Tuning a minibinder against a hemerythrin-like protein

The target is a hemerythrin-like domain-containing protein from Burkholderiales, possibly just one domain of it. Its site is a helical surface where arginines lie among nonpolar side chains, flanked by loops near both ends of the chain. All structures and binding effects described here are inferred by computation, not observed.

Target sequence: MNLLHAAPAVGFDQPFEMLSACHERVHRTLGLLQRLADHLASAGPDRQARDAASDVLRYFDLAAPAHHEDEERHVLPRLRALGHAELAERLHADHERMHAGWQALRLQLLALRDAGTRPDTQSWPAFIALYGEHIDLEEGQAFPLSTQATDAAERARMGAEMAARRGASTTA

Starting minibinder, 65 residues: MTVHSQMYQLVQKMAKQGATAKEQFEGLEKFKKENGVSDEEFEKFLYLHFPVMGKVFEAYLESRR

In silico complex, binder last:
């Protein structure tokens, strides 16, 4: 049934919808990270654990940096211009903490993926919570404010820049 | 036009033509083969563009199982 349904596309001409779609994948990846921690506690670093580590690594290495740069380039400056500098400062500080947390977690996941080394997962709940709270703040405050302050021409330029960051062009 | 631009445009065109997620993913795999796109570069494309890929990205994830 789902193989027969058309798959509608979100494009770079809808940049805020694209940013929100990124958050849906982040939630799924954080859920996988939590389940990996639970699995390691009960069953240890087997093939299932190593495959989960690979999936988490792929997302945070390949997708997350571009997403954060989109926000730093297009969302935070608009918040500052709207008089929400404290929110922008908080979100920027979150991105710095998330980057540092990922660097530490990444080393653990590489060792698990490549060598089957059981990680100490004590810090994982804090990483997951930081990301979740950050996303809630963006979805509940930052994105609505930025969307209201952005006209169609600005959204088109934002989308083109986001596409270029990913090695793509929105024009034929 | 870059390989990533061509793959993005292919998926957008197929979506506008009513292609299913499976058909779009198969189109990308054909493009990958015909244009010599490495596994690494193909995966990078999918992860960088997953928000615009919708269920095509899910088809990719299923293909790895």
């Amino acid at each position: 049934m789902n193989l027969l349904h058309a798959a509608p596309a979100v494009g770079f001409d809808q940049p805020f919808e694209m940013l929100s779609a990124c958050h849906e994948r982040v939630h799924r990846t954080l859920g996988l990270l939590q389940r990996l921690a639970d699995h390691l506690a009960s069953a240890g670093p087997d093939r299932q654990a190593r495959d989960a580590a690979s999936d988490v690594l792929r997302y945070f290495d390949l997708a997350a940096p571009a997403h954060h740069e989109d926000e730093e380039r297009h969302v935070l400056p608009r918040l500052r211009a709207l008089g929400h500098a404290e929110l922008a400062e908080r979100l920027h500080a979150d991105h710095e903490r998330m980057h540092a947390g990922w660097q530490a977690l990444r080393l653990q996941l590489l060792a698990l993926r490549d060598a089957g080394t059981r990680p100490d997962t004590q810090s994982w709940p804090a990483f997951i919570a930081l990301y979740g709270e950050h996303i809630d703040l963006e979805e509940g405050q930052a994105f609505p404010l930025s969307t209201q302050a952005t006209d169609a021409a600005e959204r088109a330029r934002m989308g083109a820049e986001m596409a270029a960051r990913r090695g793509a062009s929105t024009t034929a | 036009m870059t390989v990533h631009s061509q793959m993005y445009q292919l998926v957008q065109k197929m979506a506008k033509q009513g292609a299913t997620a499976k058909e779009q993913f198969e189109g990308l795999e054909k493009f990958k083969k015909e244009n010599g796109v490495s596994d690494e570069e193909f995966e990078k494309f999918l992860y960088l563009h997953f928000p615009v890929m919708g269920k095509v990205f899910e088809a990719y994830l299923e293909s790895r199982r």

The first variant changes phenylalanine 50 to glutamine in the binder's third helix, and is computed to be favorable. The ring lies against target Cys22, Arg25, Tyr59 and Ala63, whereas glutamine keeps only Arg25. A narrower, polar side chain may sit more comfortably beside that arginine, though the contacts alone don't explain the gain. Gln50 is carried forward.

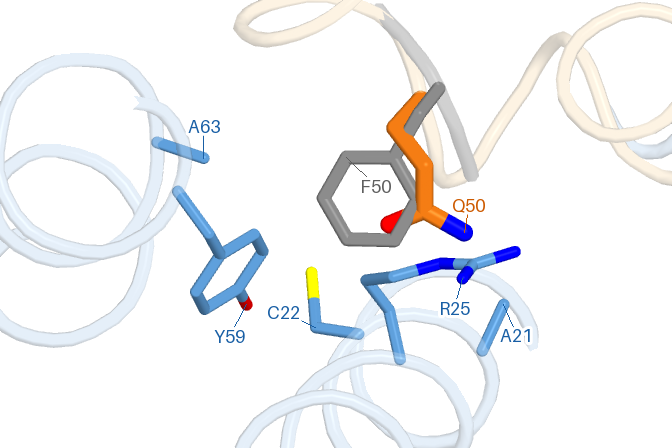
Phenylalanine 50 (gray) to glutamine (orange), with target Cys22, Arg25, Tyr59 and Ala63 in blue. These views use one predicted model apiece and draw its polar contacts as dashes; the description keeps to bonds found in a majority of the models.

Changing leucine 61 to glutamate in the fourth helix is computed to be neutral against the best design so far. Leucine only grazes target Arg25, while glutamate forms a salt bridge with it. The attraction may merely repay the cost of taking water away from both charges. Leu61 stays.

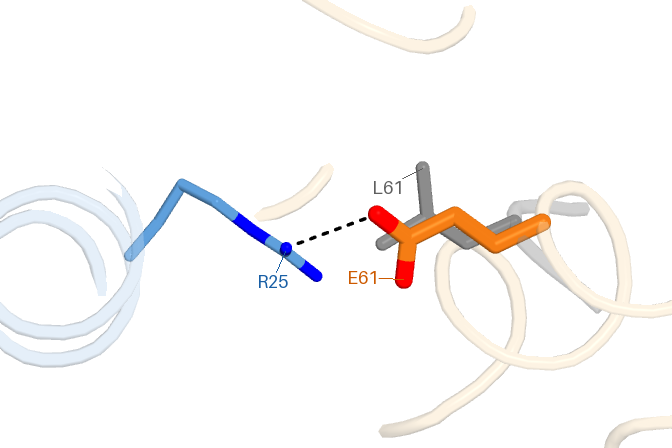
Leucine 61 to glutamate, beside target Arg25.

In the same helix, phenylalanine 57 to aspartate is computed to be unfavorable. Ring packing against target Arg25 gives way to salt bridges with Arg25 and Arg28, and binder Glu58 loses its own bridge to Arg25. Despite added contacts elsewhere, the aspartate seems to compete with its neighbor while giving up a useful flat surface. Phe57 stays.

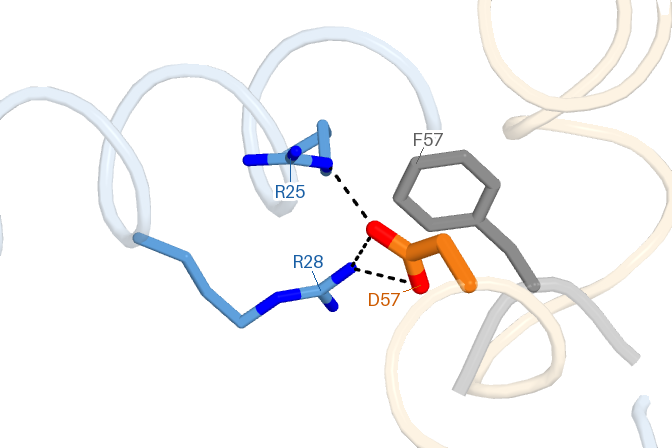
Phenylalanine 57 to aspartate, with target Arg25 and Arg28.

The replacement of serine 5 to glutamine, in the first helix, is computed to be unfavorable and is dropped. Both residues hydrogen bond to the backbone of target Ser169, and glutamine also rests against Ala168 and Ser169. Binder Tyr8 loses its hydrogen bond to the backbone of target Phe12, so the longer side chain may be shifting the helix.

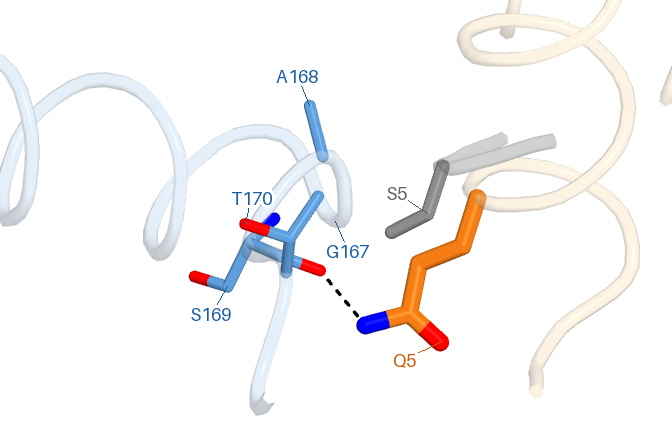
Serine 5 to glutamine, along the target loop from Gly167 to Thr170.

Next door, histidine 4 to lysine makes no real computed difference. A hydrogen bond to the backbone of target Arg166 is exchanged for packing against Gly167, while binder Ala19 and Ala21 pick up contacts near the target's N-terminus. These changes may cancel out, and His4 remains.

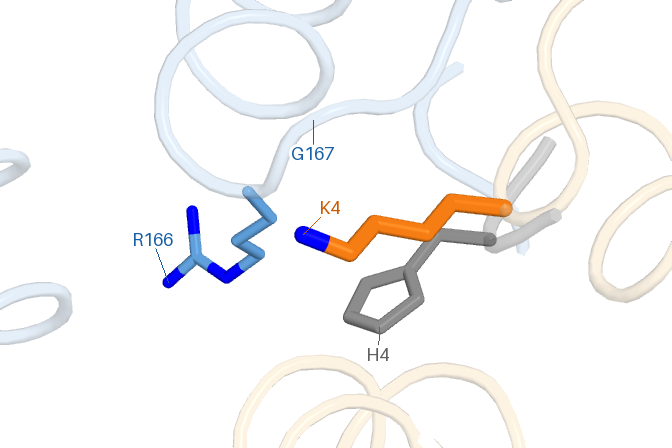
Histidine 4 to lysine, near target Arg166 and Gly167.

The variant taking histidine 49 to phenylalanine, in the third helix, is computed to be favorable. Either ring lies among target Phe12, Arg166 and Ala168, so the likely gain is chemical: a nonpolar ring suits an aromatic neighbor, a methyl group and the arginine's carbon chain. Binder Tyr8 loses its hydrogen bond to target Phe12 here too, so that bond appears dispensable. Phe49 joins Gln50 in the best design so far.

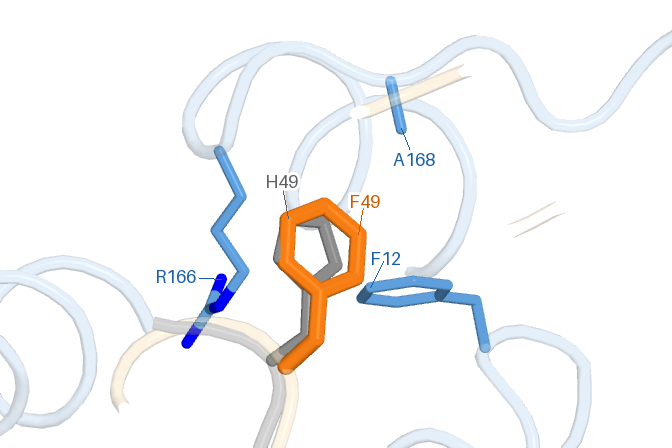
Histidine 49 to phenylalanine, among target Phe12, Arg166 and Ala168.

In the loop after that helix, proline 51 to leucine is computed to be unfavorable. Leucine keeps proline's contacts with target Met18, Ala21 and Cys22 and extends to Arg25, which gains a hydrogen bond from binder Gln50 but loses its packing with Phe57. Proline is retained, and its compact, rigid ring probably helps shape the loop.

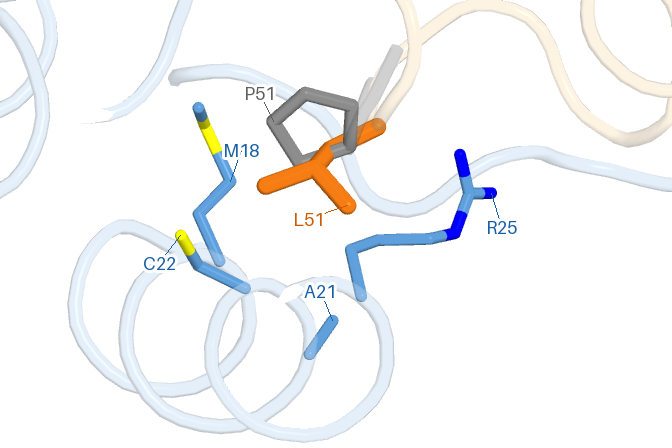
Proline 51 to leucine, facing target Met18, Ala21, Cys22 and Arg25.

One residue along, the computed effect of valine 52 to tyrosine is unfavorable. Valine nestles against target Gly11, Phe12 and Met18, and tyrosine adds Val10 to these. The large ring or its hydroxyl may be hard to accommodate where a small nonpolar group already fits. Val52 stays.

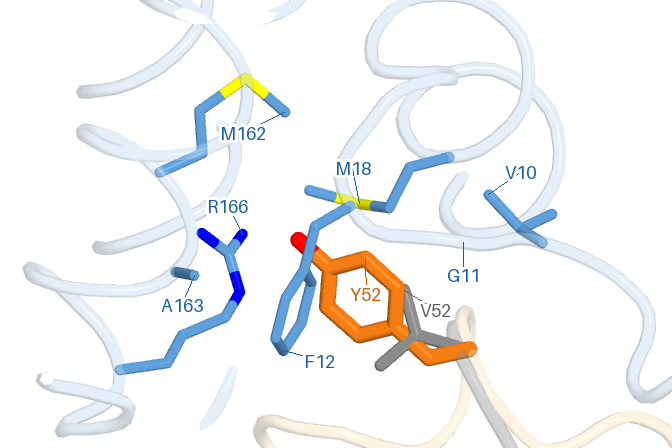
Valine 52 to tyrosine, with target Val10, Gly11, Phe12 and Met18 among the surrounding residues.

Changing glutamate 43 to valine in the third helix is computed to be neutral. Valine still leans on target Arg58 but cannot form glutamate's salt bridge to it. Elsewhere, target Arg25 gains hydrogen bonds from the backbones of binder Gln50 and Gly54 and loses Phe57 packing, while Gln50 reaches target Tyr59. The bridge is either worth little or compensated for, and Glu43 is kept.

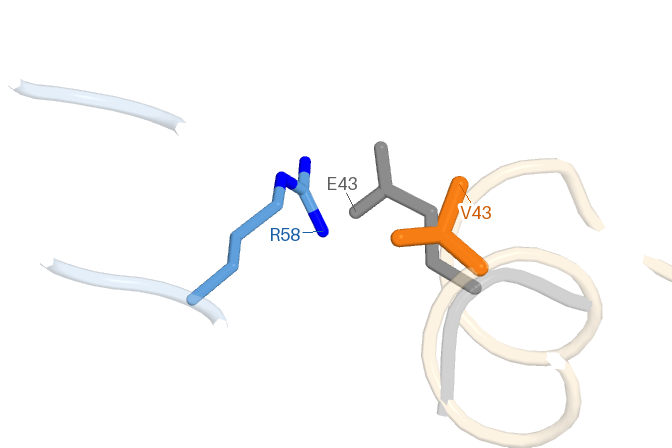
Glutamate 43 to valine, beside target Arg58.

A turn further along that helix, tyrosine 47 to lysine is computed to be strongly unfavorable. Tyrosine spreads across target Arg58, Tyr59 and Leu62. With lysine, the complex cannot be modelled reliably, so there are no new contacts to compare. Losing a broad ring and placing a positive charge near an arginine could both contribute. Tyr47 stays.

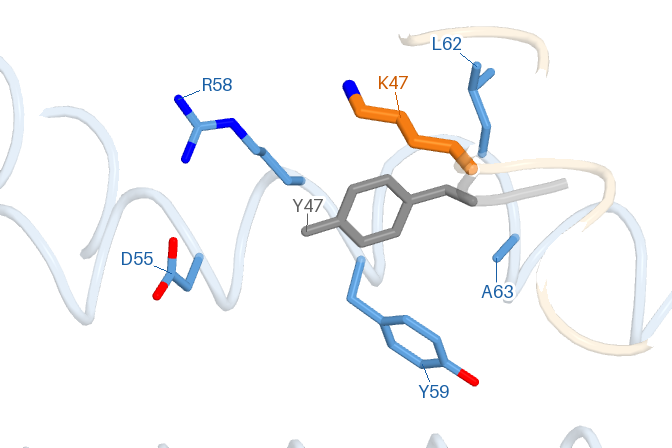
Tyrosine 47 to lysine, with target Asp55, Arg58, Tyr59 and Leu62.

Back in the fourth helix, phenylalanine 57 to tryptophan is computed to be unfavorable by a wide margin and is discarded. Both rings lie against target Arg25, but binder Glu58 loses its bridge to that arginine and Val52 loses touch with target Phe12, even as the first helix gains contacts. Aspartate cost the same bridge, which suggests that phenylalanine covers Arg25 while leaving it available to Glu58.

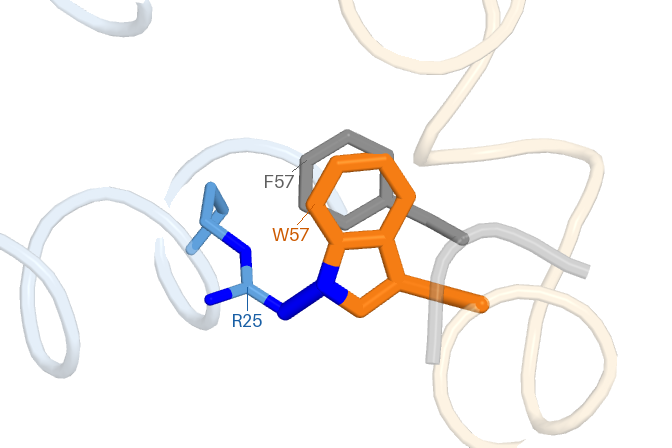
Phenylalanine 57 to tryptophan, against target Arg25.

Shortening glutamate 43 to aspartate leaves the computed result about the same, so Glu43 remains. The salt bridge to target Arg58 survives and the packing goes, the reverse of what valine does. Either kind of contact appears adequate here.

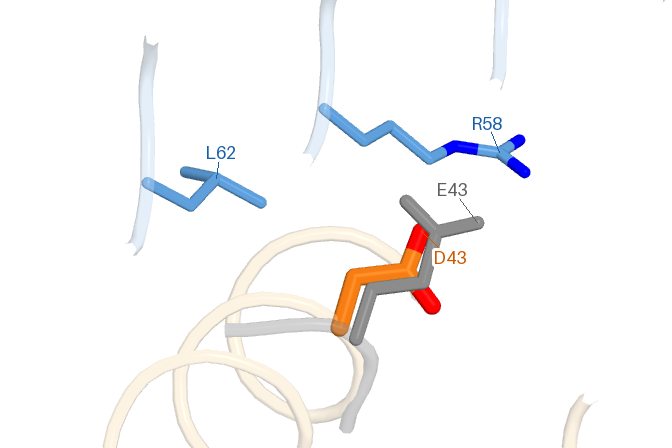
Glutamate 43 to aspartate, near target Arg58 and Leu62.

In the first helix, serine 5 to aspartate is computed to be neutral. The hydrogen bond to the backbone of target Ser169 persists and packing against Ala168 appears, while binder Pro51 loses contact with target Ala21. Taken with glutamine, this suggests that short polar side chains fit more easily. Ser5 stays.

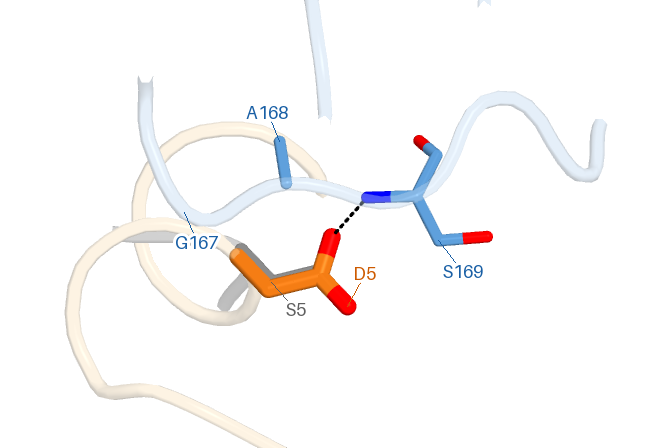
Serine 5 to aspartate, beside target Gly167, Ala168 and Ser169.

The computed effect of glycine 54 to proline, in the loop before the fourth helix, is negligible. Glycine brushes target Ala9 and proline brushes Arg25, with binder Pro51 again slipping off target Ala21. Stiffening this spot brings no evident benefit, and Gly54 is retained.

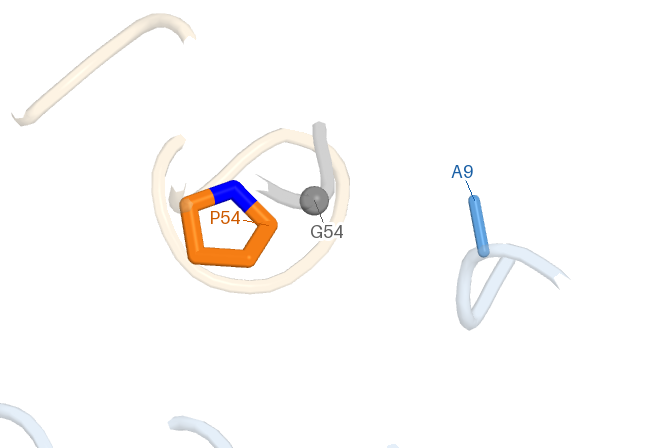
Glycine 54 to proline, near target Ala9.

A variant with lysine 16 to glutamine, late in the first helix, is computed to be neutral and is not adopted. Neither side chain holds a lasting contact with the target, which probably explains why removing the charge matters so little.

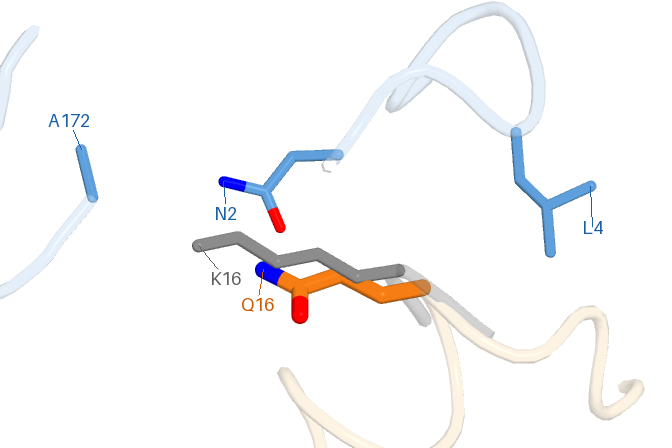
Lysine 16 to glutamine, with target Asn2, Leu4 and Ala172.

Reversing that charge, lysine 16 to aspartate, is also computed to be neutral. Aspartate likewise finds no consistent partner, as expected for a position outside the working interface. Lys16 stays.

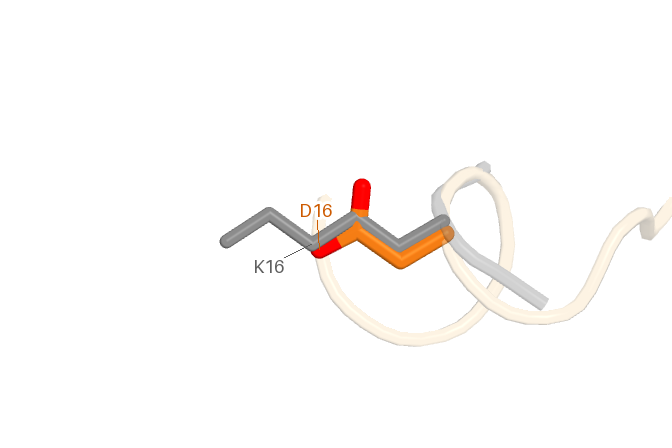
Lysine 16 to aspartate, with no target residue close enough to draw.

In the loop before the fourth helix, methionine 53 to arginine is computed to be unfavorable, so Met53 remains. Methionine only skims target Ala9, and arginine skims Ala9 and Val10. Binder Pro51 loses target Ala21, but neutral variants share that loss, so the contacts don't explain the result. Extra positive charge near an arginine-rich site is one possible cause.

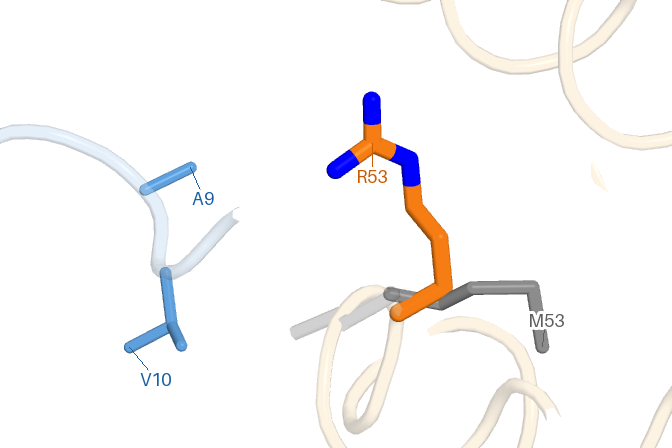
Methionine 53 to arginine, near target Ala9 and Val10.

The best design overall combines phenylalanine 50 to glutamine with histidine 49 to phenylalanine. It is computed to be far more favorable than the start, and its interface is predicted with confidence.

Final sequence: MTVHSQMYQLVQKMAKQGATAKEQFEGLEKFKKENGVSDEEFEKFLYLFQPVMGKVFEAYLESRR

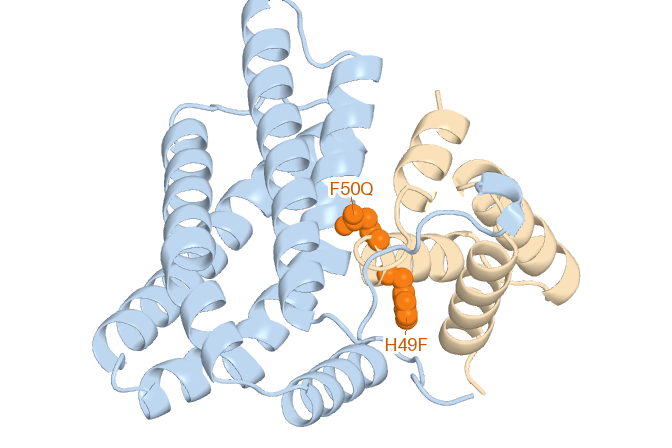
The final complex, with the target pale blue, the binder pale orange, and the Phe49 and Gln50 side chains as orange spheres.

Against this target, the predictions favor a closely fitted patch on the binder's third helix and the following loop. That means tyrosine at 47 across target Arg58, Tyr59 and Leu62, a nonpolar ring at 49 beside target Phe12, and glutamine over phenylalanine at 50. Compact Pro51 and Val52 cover target Met18. In the fourth helix, they favor Phe57 against target Arg25, with Glu58 bridging to Arg25 and Arg28. In the first, a short polar residue at 5 suits the backbone of the target's C-terminal loop.

Binder positions 4, 16, 43, 54 and 61 tolerate the replacements tried, without predicted gain. The predictions argue against lysine at 47, arginine at 53, aspartate at 57, and the bulkier side chains tried at 5, 51, 52 and 57. Although the target's arginines invite more acidic partners, the added salt bridges bring no computed improvement, and matching each side chain's size and polarity to its neighbors appears to matter more.